The target was a YfcE family phosphodiesterase from Bacteroidota.

Target sequence: MATSLTIFFYCCSRIVRRILALSDTHGYWDKALIPYIEAADEIWHAGDIGDLGPFLSWCNNKTLRMVWGNIDTINLRTLFSETLYFKCESLHVCMVHIAGKAHKHPQSVKAFLNQNPTDILVCGHSHMCQIAQNLPYSRWFINPGACGKEGFHRIRTAVQFAIKDAQLLNVEVIEFGKRALSL

Starting nanobody, numbered sequentially along the chain: QVQLVESGGGLVQAGGSLRLSCAASGRTDGILLVGWFRQAPGKERESVAAINLKKGKTHYADSVKGRFTISRDNSKNTVYLQMNSLKPEDTAVYYCAALVLLGEPDQEWKFYWGQGTQVTVSS

Structure prediction before any mutation:
């Protein structure tokens, strides 16, 4: 009982996957991200990455999922895709930089989602953090907002959550600076 | 797994040159980007140079442009950093790093580090 059941429970607890979702860094990587990067199993970047150097120097044994955004140069576009569709702990994830709002997507995105069942749609671009669920094209929608300093957003943000048993748990908006600087 | 081993560091006088090597072993077929980073005592690790192994395109930090050259030797799975016109401020531990694509179509990426090699530039 204890040995077999204990091994079973340990195996089940290993299916918790911790995600840090962020976007629109534009080459600025706040050191306040470090503890969240350390706590995550996967880091999802929804585009407009810029210089990766500082971020990569903080990654130690992390799974990275990245798409390019409208400001990213050819160097990044040859490495990463425009749209990424993958599985994470039995959930289907679609990540694309420009996906509009939770209830209003570009036609190309709607067409993709109609052909590809999606549990989590992740995007960026607007610099406006939005989290919604029970949507026509996905179970969850996450725009983590802008993590960088460029744009008109007032607060720099990221989103963390866990995936367990096909559910999102502990969804939290992480707020960095109290006011974003516009350029 | 990918293992990276740096070599070629040492002591050199200002104005001198060194050539660092980064030998990759293990599952090297997924390596798409190789870079050199450096860390001086009490400072943060910073990027120095990178090469996209698929397209051959290179990138350099402003502080090393015109002095450092990144290149590769595909027959040896080795990437080099030729460092010319060295300055005392180039003194650091130099690390090789690789961005590796682990799987298609999921595009899972991981970043691997070497152990580092010391470069000391004396005045």
């Amino acid at each position: 009982m204890a040995t077999s059941l204990t091994i079973f429970f340990y195996c089940c607890s290993r299916i918790v996957r911790r995600i840090l979702a962020l976007s629109d860094t534009h080459g600025y990587w706040d050191k306040a991200l470090i503890p969240y990067i350390e706590a995550a199993d996967e880091i999802w970047h929804a585009g407009d990455i810029g210089d990766l150097g500082p971020f990569l120097s903080w990654c130690n044994n992390k799974t990275l999922r990245m798409v390019w955004g409208n400001i990213d140069t050819i160097n990044l576009r040859t490495l990463f895709s425009e749209t990424l569709y993958f599985k994470c702990e039995s959930l289907h994830v679609c990540m694309v930089h420009i996906a509009g709002k939770a209830h209003k997507h570009p036609q190309s995105v709607k067409a993709f989602l109609n052909q590809n069942p999606t549990d989590i749609l992740v995007c960026g671009h607007s610099h406006m953090c939005q989290i919604a669920q029970n949507l026509p094209y996905s179970r969850w929608f996450i725009n983590p907002g802008a993590c960088g300093k460029e744009g008109f957003h007032r607060i720099r943000t990221a989103v963390q959550f866990a995936i367990k048993d096909a559910q999102l748990l502990n969804v939290e908006v992480i707020e960095f600076g109290k006011r974003a600087l516009s350029l | 797994q990918v293992q990276l081993v740096e070599s070629g560091g040492g002591l050199v006088q200002a104005g001198g040159s060194l050539r660092l090597s980064c030998a990759a072993s293990g599952r090297t077929d997924g390596i798409l980007l190789v870079g050199w980073f450096r860390q001086a005592p009490g400072k943060e690790r910073e990027s120095v140079a990178a090469i996209n192994l698929k397209k051959g395109k290179t990138h350099y930090a402003d502080s090393v442009k015109g002095r450092f050259t990144i290149s590769r030797d595909n027959s040896k799975n080795t990437v080099y950093l030729q460092m010319n016109s060295l300055k005392p401020e180039d003194t650091a531990v130099y690390y090789c790093a690789a961005l590796v694509l682990l799987g298609e179509p999921d595009q899972e990426w991981k970043f691997y580090w070497g152990q580092g090699t010391q470069v000391t530039v004396s005045s």

All structures here were computed, and every statement about binding is a prediction from a modeled interface, not a measurement.

## Round 1: D106T

The mutation D106T, in CDR3, was predicted to weaken binding, so the starting design remained the incumbent. Asp106 had made a backbone hydrogen bond to target Arg65 and rested against target Phe86, both strand residues. The variant could not be placed reliably on the target. Threonine branches close to the backbone and may have suited the loop's shape poorly.

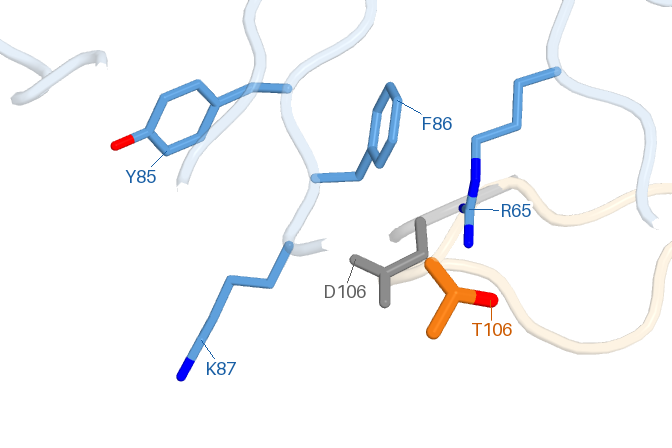
D106T near target Arg65, Tyr85, Phe86 and Lys87, with the old side chain gray, the new one orange and target residues blue. The close-ups each come from a single predicted structure, whose polar contacts are dashed; the description keeps to bonds found in a majority of the models.

## Round 2: K110R

K110R left predicted affinity about the same and was not kept. In CDR3, Lys110 had hydrogen-bonded to target Asn61 and leaned on target Lys62. Arginine preserved the charge and the Asn61 bond, and traded the Lys62 contact for a hydrogen bond to target Thr63. Extra hydrogen bonds often earn little, because the same groups can bond to water instead.

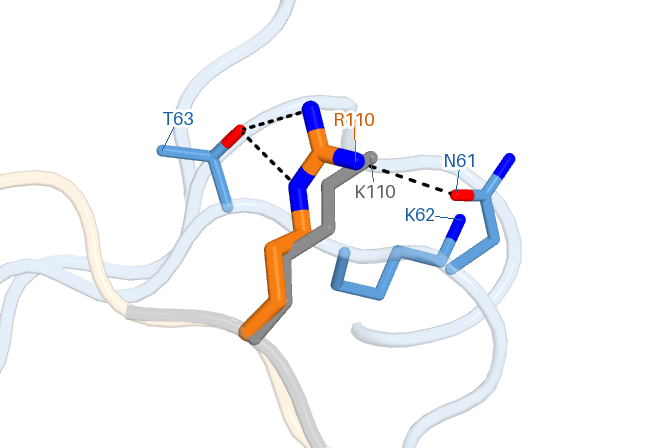
K110R beside target Asn61, Lys62 and Thr63.

## Round 3: L33P, E108L and F111L

Together, L33P, E108L and F111L had a strongly negative predicted effect and were discarded. Leu33 in CDR1 had only grazed target Leu79. In CDR3, Glu108 had hydrogen-bonded to target Thr63 and lain against target Arg65, while Phe111 had contacted target Leu56. No dependable pose emerged for the variant. Proline restricts a backbone and leucine cannot replace glutamate's side-chain hydrogen bond, but no single mutation could be blamed.

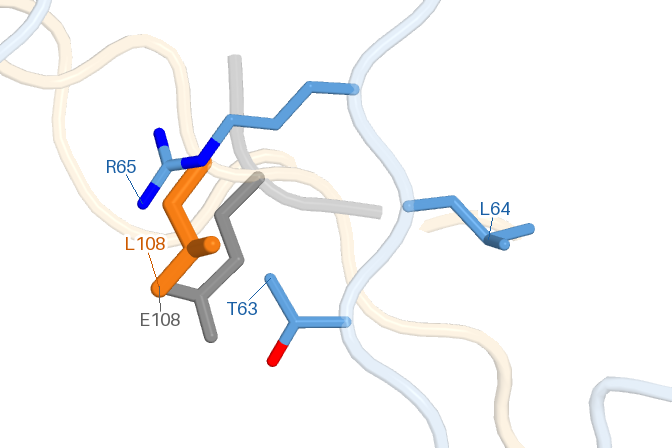
E108L with target Thr63, Leu64 and Arg65.

## Round 4: F111Y

With F111Y, the nanobody was far less likely to bind, by the model, and the incumbent stood. Phe111 had rested on Leu56 in a target helix, and the tyrosine variant had no trustworthy pose. Tyrosine adds only a hydroxyl, which suggested that this nonpolar site had little room for a longer side chain, or no partner for a polar tip.

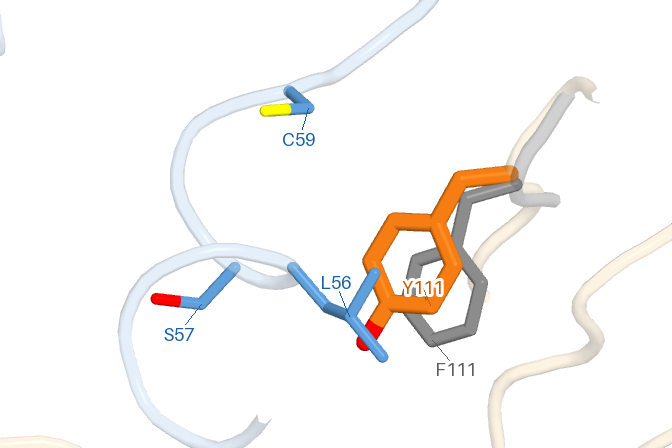
F111Y near target Leu56, Ser57 and Cys59.

## Round 5: L33Y

The CDR1 mutation L33Y was predicted to stabilize the complex greatly, and the variant became the incumbent. Where Leu33 had just brushed target Leu79, Tyr33 sat firmly against it. CDR2 also engaged this helix more closely: Asn52 contacted target Leu79 and hydrogen-bonded to the backbone of target Asn75, and Lys54 bonded to the backbone of target Thr78. The longer side chain probably filled a gap and helped seat the neighboring loop.

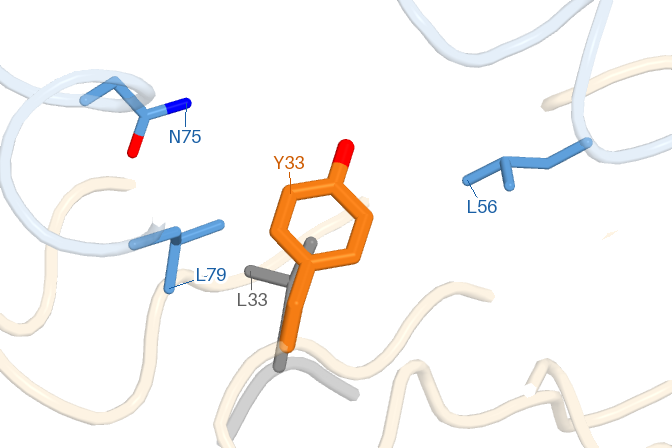
L33Y with target Leu56, Asn75 and Leu79.

## Round 6: F111V

Predicted affinity was higher with F111V, which was carried forward. Phenylalanine had lain on target Leu56, whereas valine settled against target Cys59. Binder Tyr33 now reached target Leu52 and Leu56 as well, and framework Arg45 met target Ser57. Read alongside round 4, this suggested that position 111 was crowded, and that a compact nonpolar residue let the surrounding surfaces fit better.

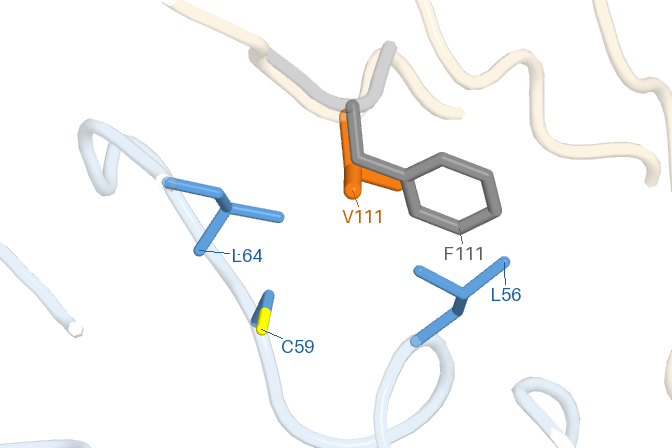
F111V among target Leu56, Cys59 and Leu64.

## Round 7: K54L, K55Q and K110N

The combination of K54L, K55Q and K110N had a neutral predicted effect and was set aside. In CDR2, Lys54 had bonded to the backbone of target Thr78 and Lys55 had rested on that residue, but their replacements only skimmed the helix. Asn110 exchanged lysine's contacts with target Lys62 and Thr63 for one with target Asn61 and a hydrogen bond to the Lys62 backbone. Framework Arg45 and Trp113 lost contacts with target Ser57 and Leu56, respectively. Either these contacts mattered little, or gains and losses canceled.

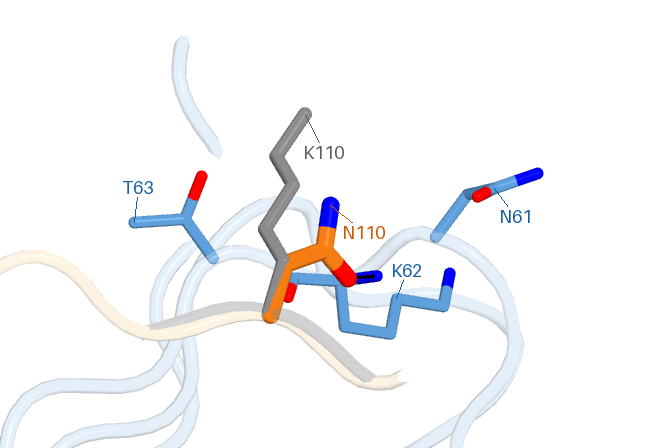
K110N beside target Asn61, Lys62 and Thr63.

## Round 8: E108A

E108A was predicted neither to strengthen nor to weaken binding appreciably, so the incumbent kept its glutamate. Glu108 had hydrogen-bonded to target Thr63 and lain across Thr63 and Arg65. Alanine retained only the Arg65 contact. The hydrogen bond therefore seemed dispensable, perhaps because it only just repaid the cost of stripping water from a carboxylate.

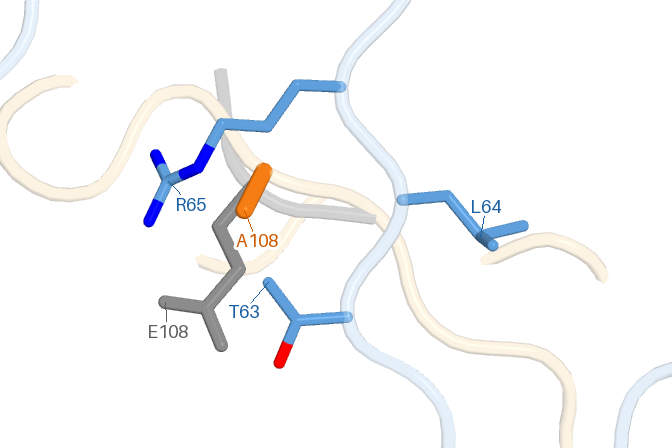
E108A against target Thr63, Leu64 and Arg65.

## Round 9: W109L

After W109L, the nanobody was about as likely to bind, by the model, and the mutation was not adopted. Trp109 in CDR3 had made a backbone-to-backbone hydrogen bond with target Leu64 and nestled against target Leu64, Leu79 and Phe80. Leucine kept the bond and swapped the Leu79 contact for target Met66. Binder Val111 shifted from target Cys59 to Leu56, and binder Lys54 lost its bond to target Thr78. A smaller hydrophobic residue apparently served as well as the large ring.

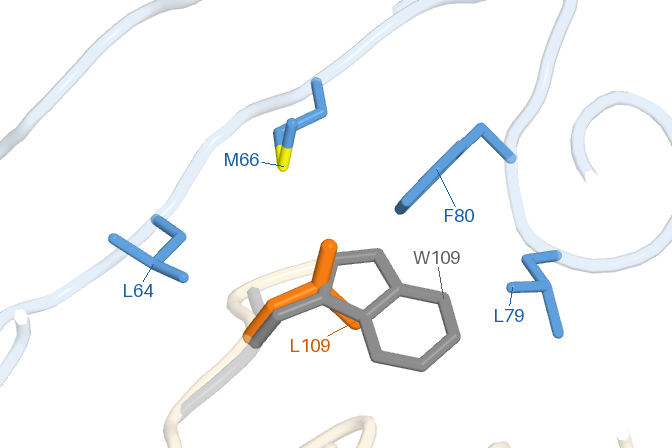
W109L with target Leu64, Met66, Leu79 and Phe80.

## Round 10: P105M

The predicted effect of P105M was negligible, and the incumbent was unchanged. Pro105 in CDR3 had made only glancing contact with target Leu84 and Tyr85, and methionine merely brushed Tyr85. A hydrophobic side chain generally helps when it becomes buried, and this position seemed too peripheral for that.

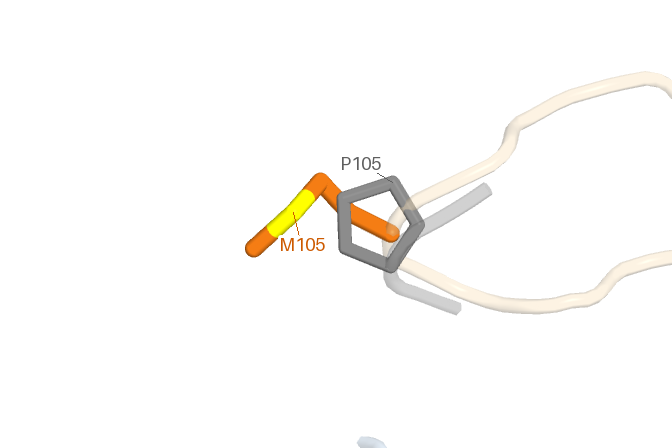
P105M, with no target residue close enough to be drawn.

## Round 11: D106G

Predicted affinity held roughly steady with D106G, which was not retained. The backbone hydrogen bond from Asp106 to target Arg65 disappeared, and glycine lay only lightly against target Ser81 and Leu84. Aspartate was thus unnecessary in this design. The setback in round 1 may have reflected threonine's shape more than the loss of charge, although that round used an earlier incumbent.

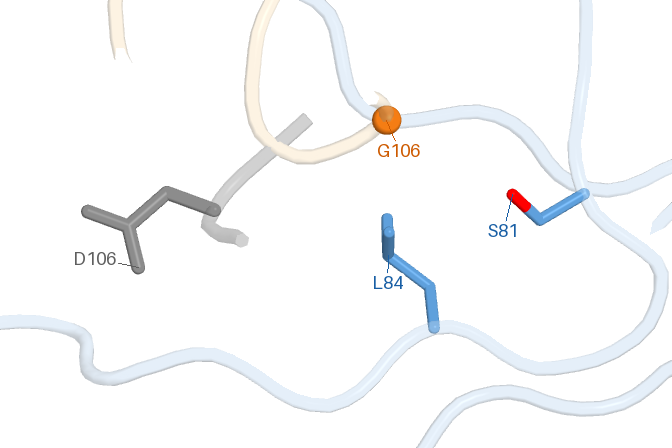
D106G near target Ser81 and Leu84, with the old binder laid onto the new pose.

## Round 12: K55T, Q107G and W109M

Introduced together, K55T, Q107G and W109M were predicted to strengthen binding, and all three passed into the new incumbent. Thr55 kept lysine's contact with target Thr78 and added a hydrogen bond to target Asn75. Gly107 gave up glutamine's hydrogen bond to target Ser81 and its snug contact with target Leu84. Met109 preserved the backbone bond to target Leu64 and the contacts with Leu64 and Phe80, but no longer reached Leu79.

Elsewhere, binder Leu32 moved onto target Leu79 and binder Val111 onto target Leu56, while binder Lys54 rested on target Thr78 instead of bonding to its backbone. Framework Glu44 and Arg45 lost packing against target Lys31 and Ser57, respectively. A short polar residue at 55 and a more flexible CDR3 might both have helped, but no mutation could be credited alone.

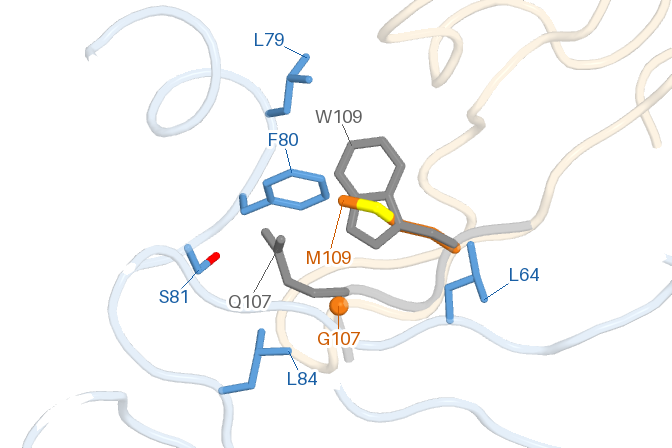
W109M and Q107G with target Leu64, Leu79, Phe80, Ser81 and Leu84.

## Round 13: M109K

M109K made no clear difference to the predicted stability of the complex, so methionine stayed. Lysine lost the side-chain contact with target Leu64 but kept the backbone bond to it, still lay on target Phe80, and hydrogen-bonded to the backbone of target Leu79. Nearby, binder Lys110 bonded to target Asn61, and binder Val111 and Trp113 engaged target Cys59. Lysine's hydrocarbon stem probably stood in for methionine while its charged tip found a polar partner.

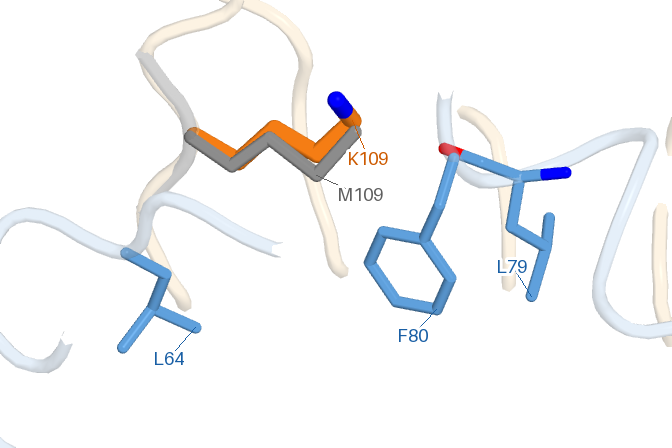
M109K with target Leu64, Leu79 and Phe80.

## Round 14: K57H

With K57H in CDR2, predicted affinity was essentially unchanged, and the incumbent remained. Lys57 had leaned on target Asn75, and histidine did the same while adding a hydrogen bond to it. Binder Asn52 and Thr55 already bonded to that residue, so another partner may have had little to offer.

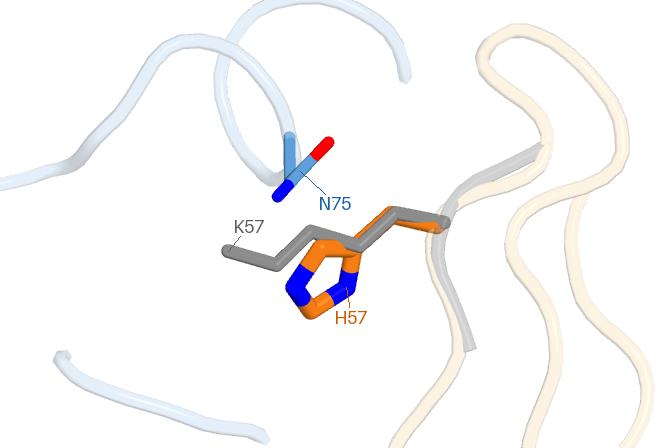
K57H beside target Asn75.

## Round 15: Y33Q

The model rated the Y33Q variant about as likely to bind as the incumbent, and tyrosine was kept. Tyr33 had covered target Leu52, Leu56 and Leu79, whereas glutamine contacted only Leu79. Despite the large predicted gain in round 5, an aromatic ring was evidently not required here. Reaching Leu79 may have been what counted, or later mutations may have reduced the reliance on this position.

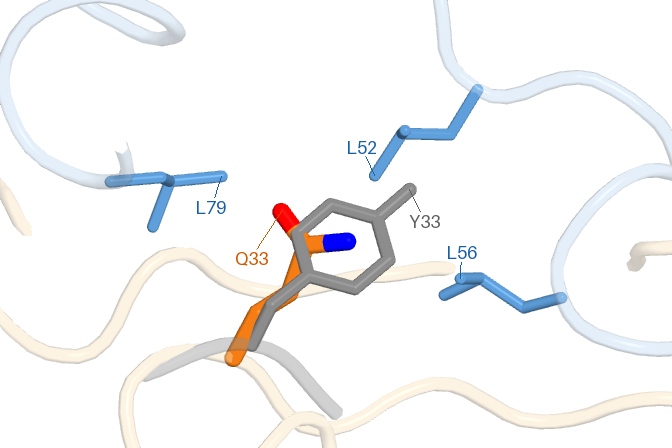
Y33Q with target Leu52, Leu56 and Leu79.

## Round 16: M109L

The mutation M109L was predicted to leave binding much as it was, and it was not carried forward. Leucine reproduced methionine's backbone bond to target Leu64 and its contacts with Leu64 and Phe80, and also touched target Met66. Tryptophan, leucine, methionine and lysine had all kept that bond and the Phe80 contact, which suggested that these mattered more than the exact side chain.

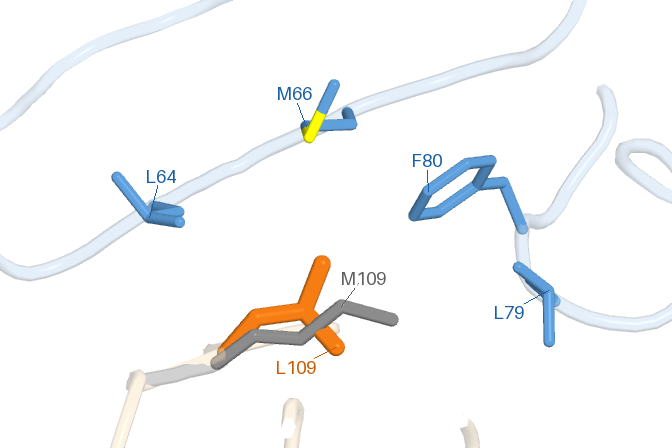
M109L among target Leu64, Met66, Leu79 and Phe80.

## The design and its target

The best design came from round 12 and carried L33Y, K55T, Q107G, W109M and F111V. Its interface was modeled with confidence, and its predicted affinity was far higher than that of the starting nanobody.

Final sequence: QVQLVESGGGLVQAGGSLRLSCAASGRTDGILYVGWFRQAPGKERESVAAINLKTGKTHYADSVKGRFTISRDNSKNTVYLQMNSLKPEDTAVYYCAALVLLGEPDGEMKVYWGQGTQVTVSS

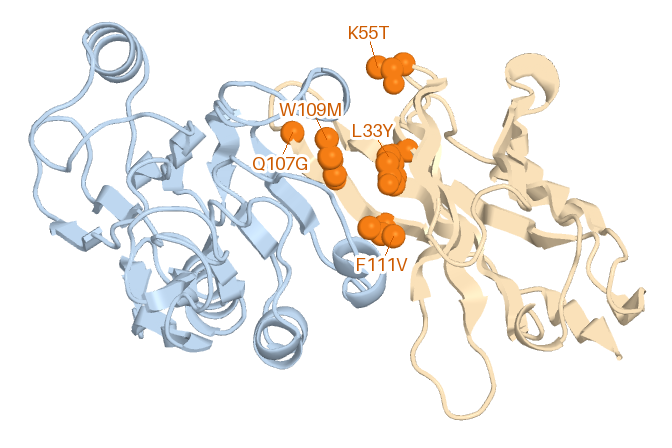
The whole final complex, with the target pale blue, the binder pale orange and the side chains that differ from the start as orange spheres.

The predictions favored covering the target's nonpolar patch of Leu56, Leu64, Leu79 and Phe80. On the binder, that meant a side chain at 33 able to reach target Leu79, either tyrosine or, in the later design, glutamine, and a compact nonpolar residue such as valine at 111. Position 109 paired its backbone with target Leu64 and accepted varied side chains with enough hydrocarbon to lie on target Phe80. Binder Leu32 and Leu99 completed this cover.

Around the patch, the favored design placed short polar residues, Asn52 and Thr55, against target Asn75 and Thr78, and kept a salt bridge from framework Glu44 to target Lys31, although none of these was tested alone. The substitutions tried at binder positions 57, 105 and 110, and alanine at 108, changed little, even when they added hydrogen bonds. The predictions argued against tyrosine at 111, threonine at 106, and the combination of L33P, E108L and F111L.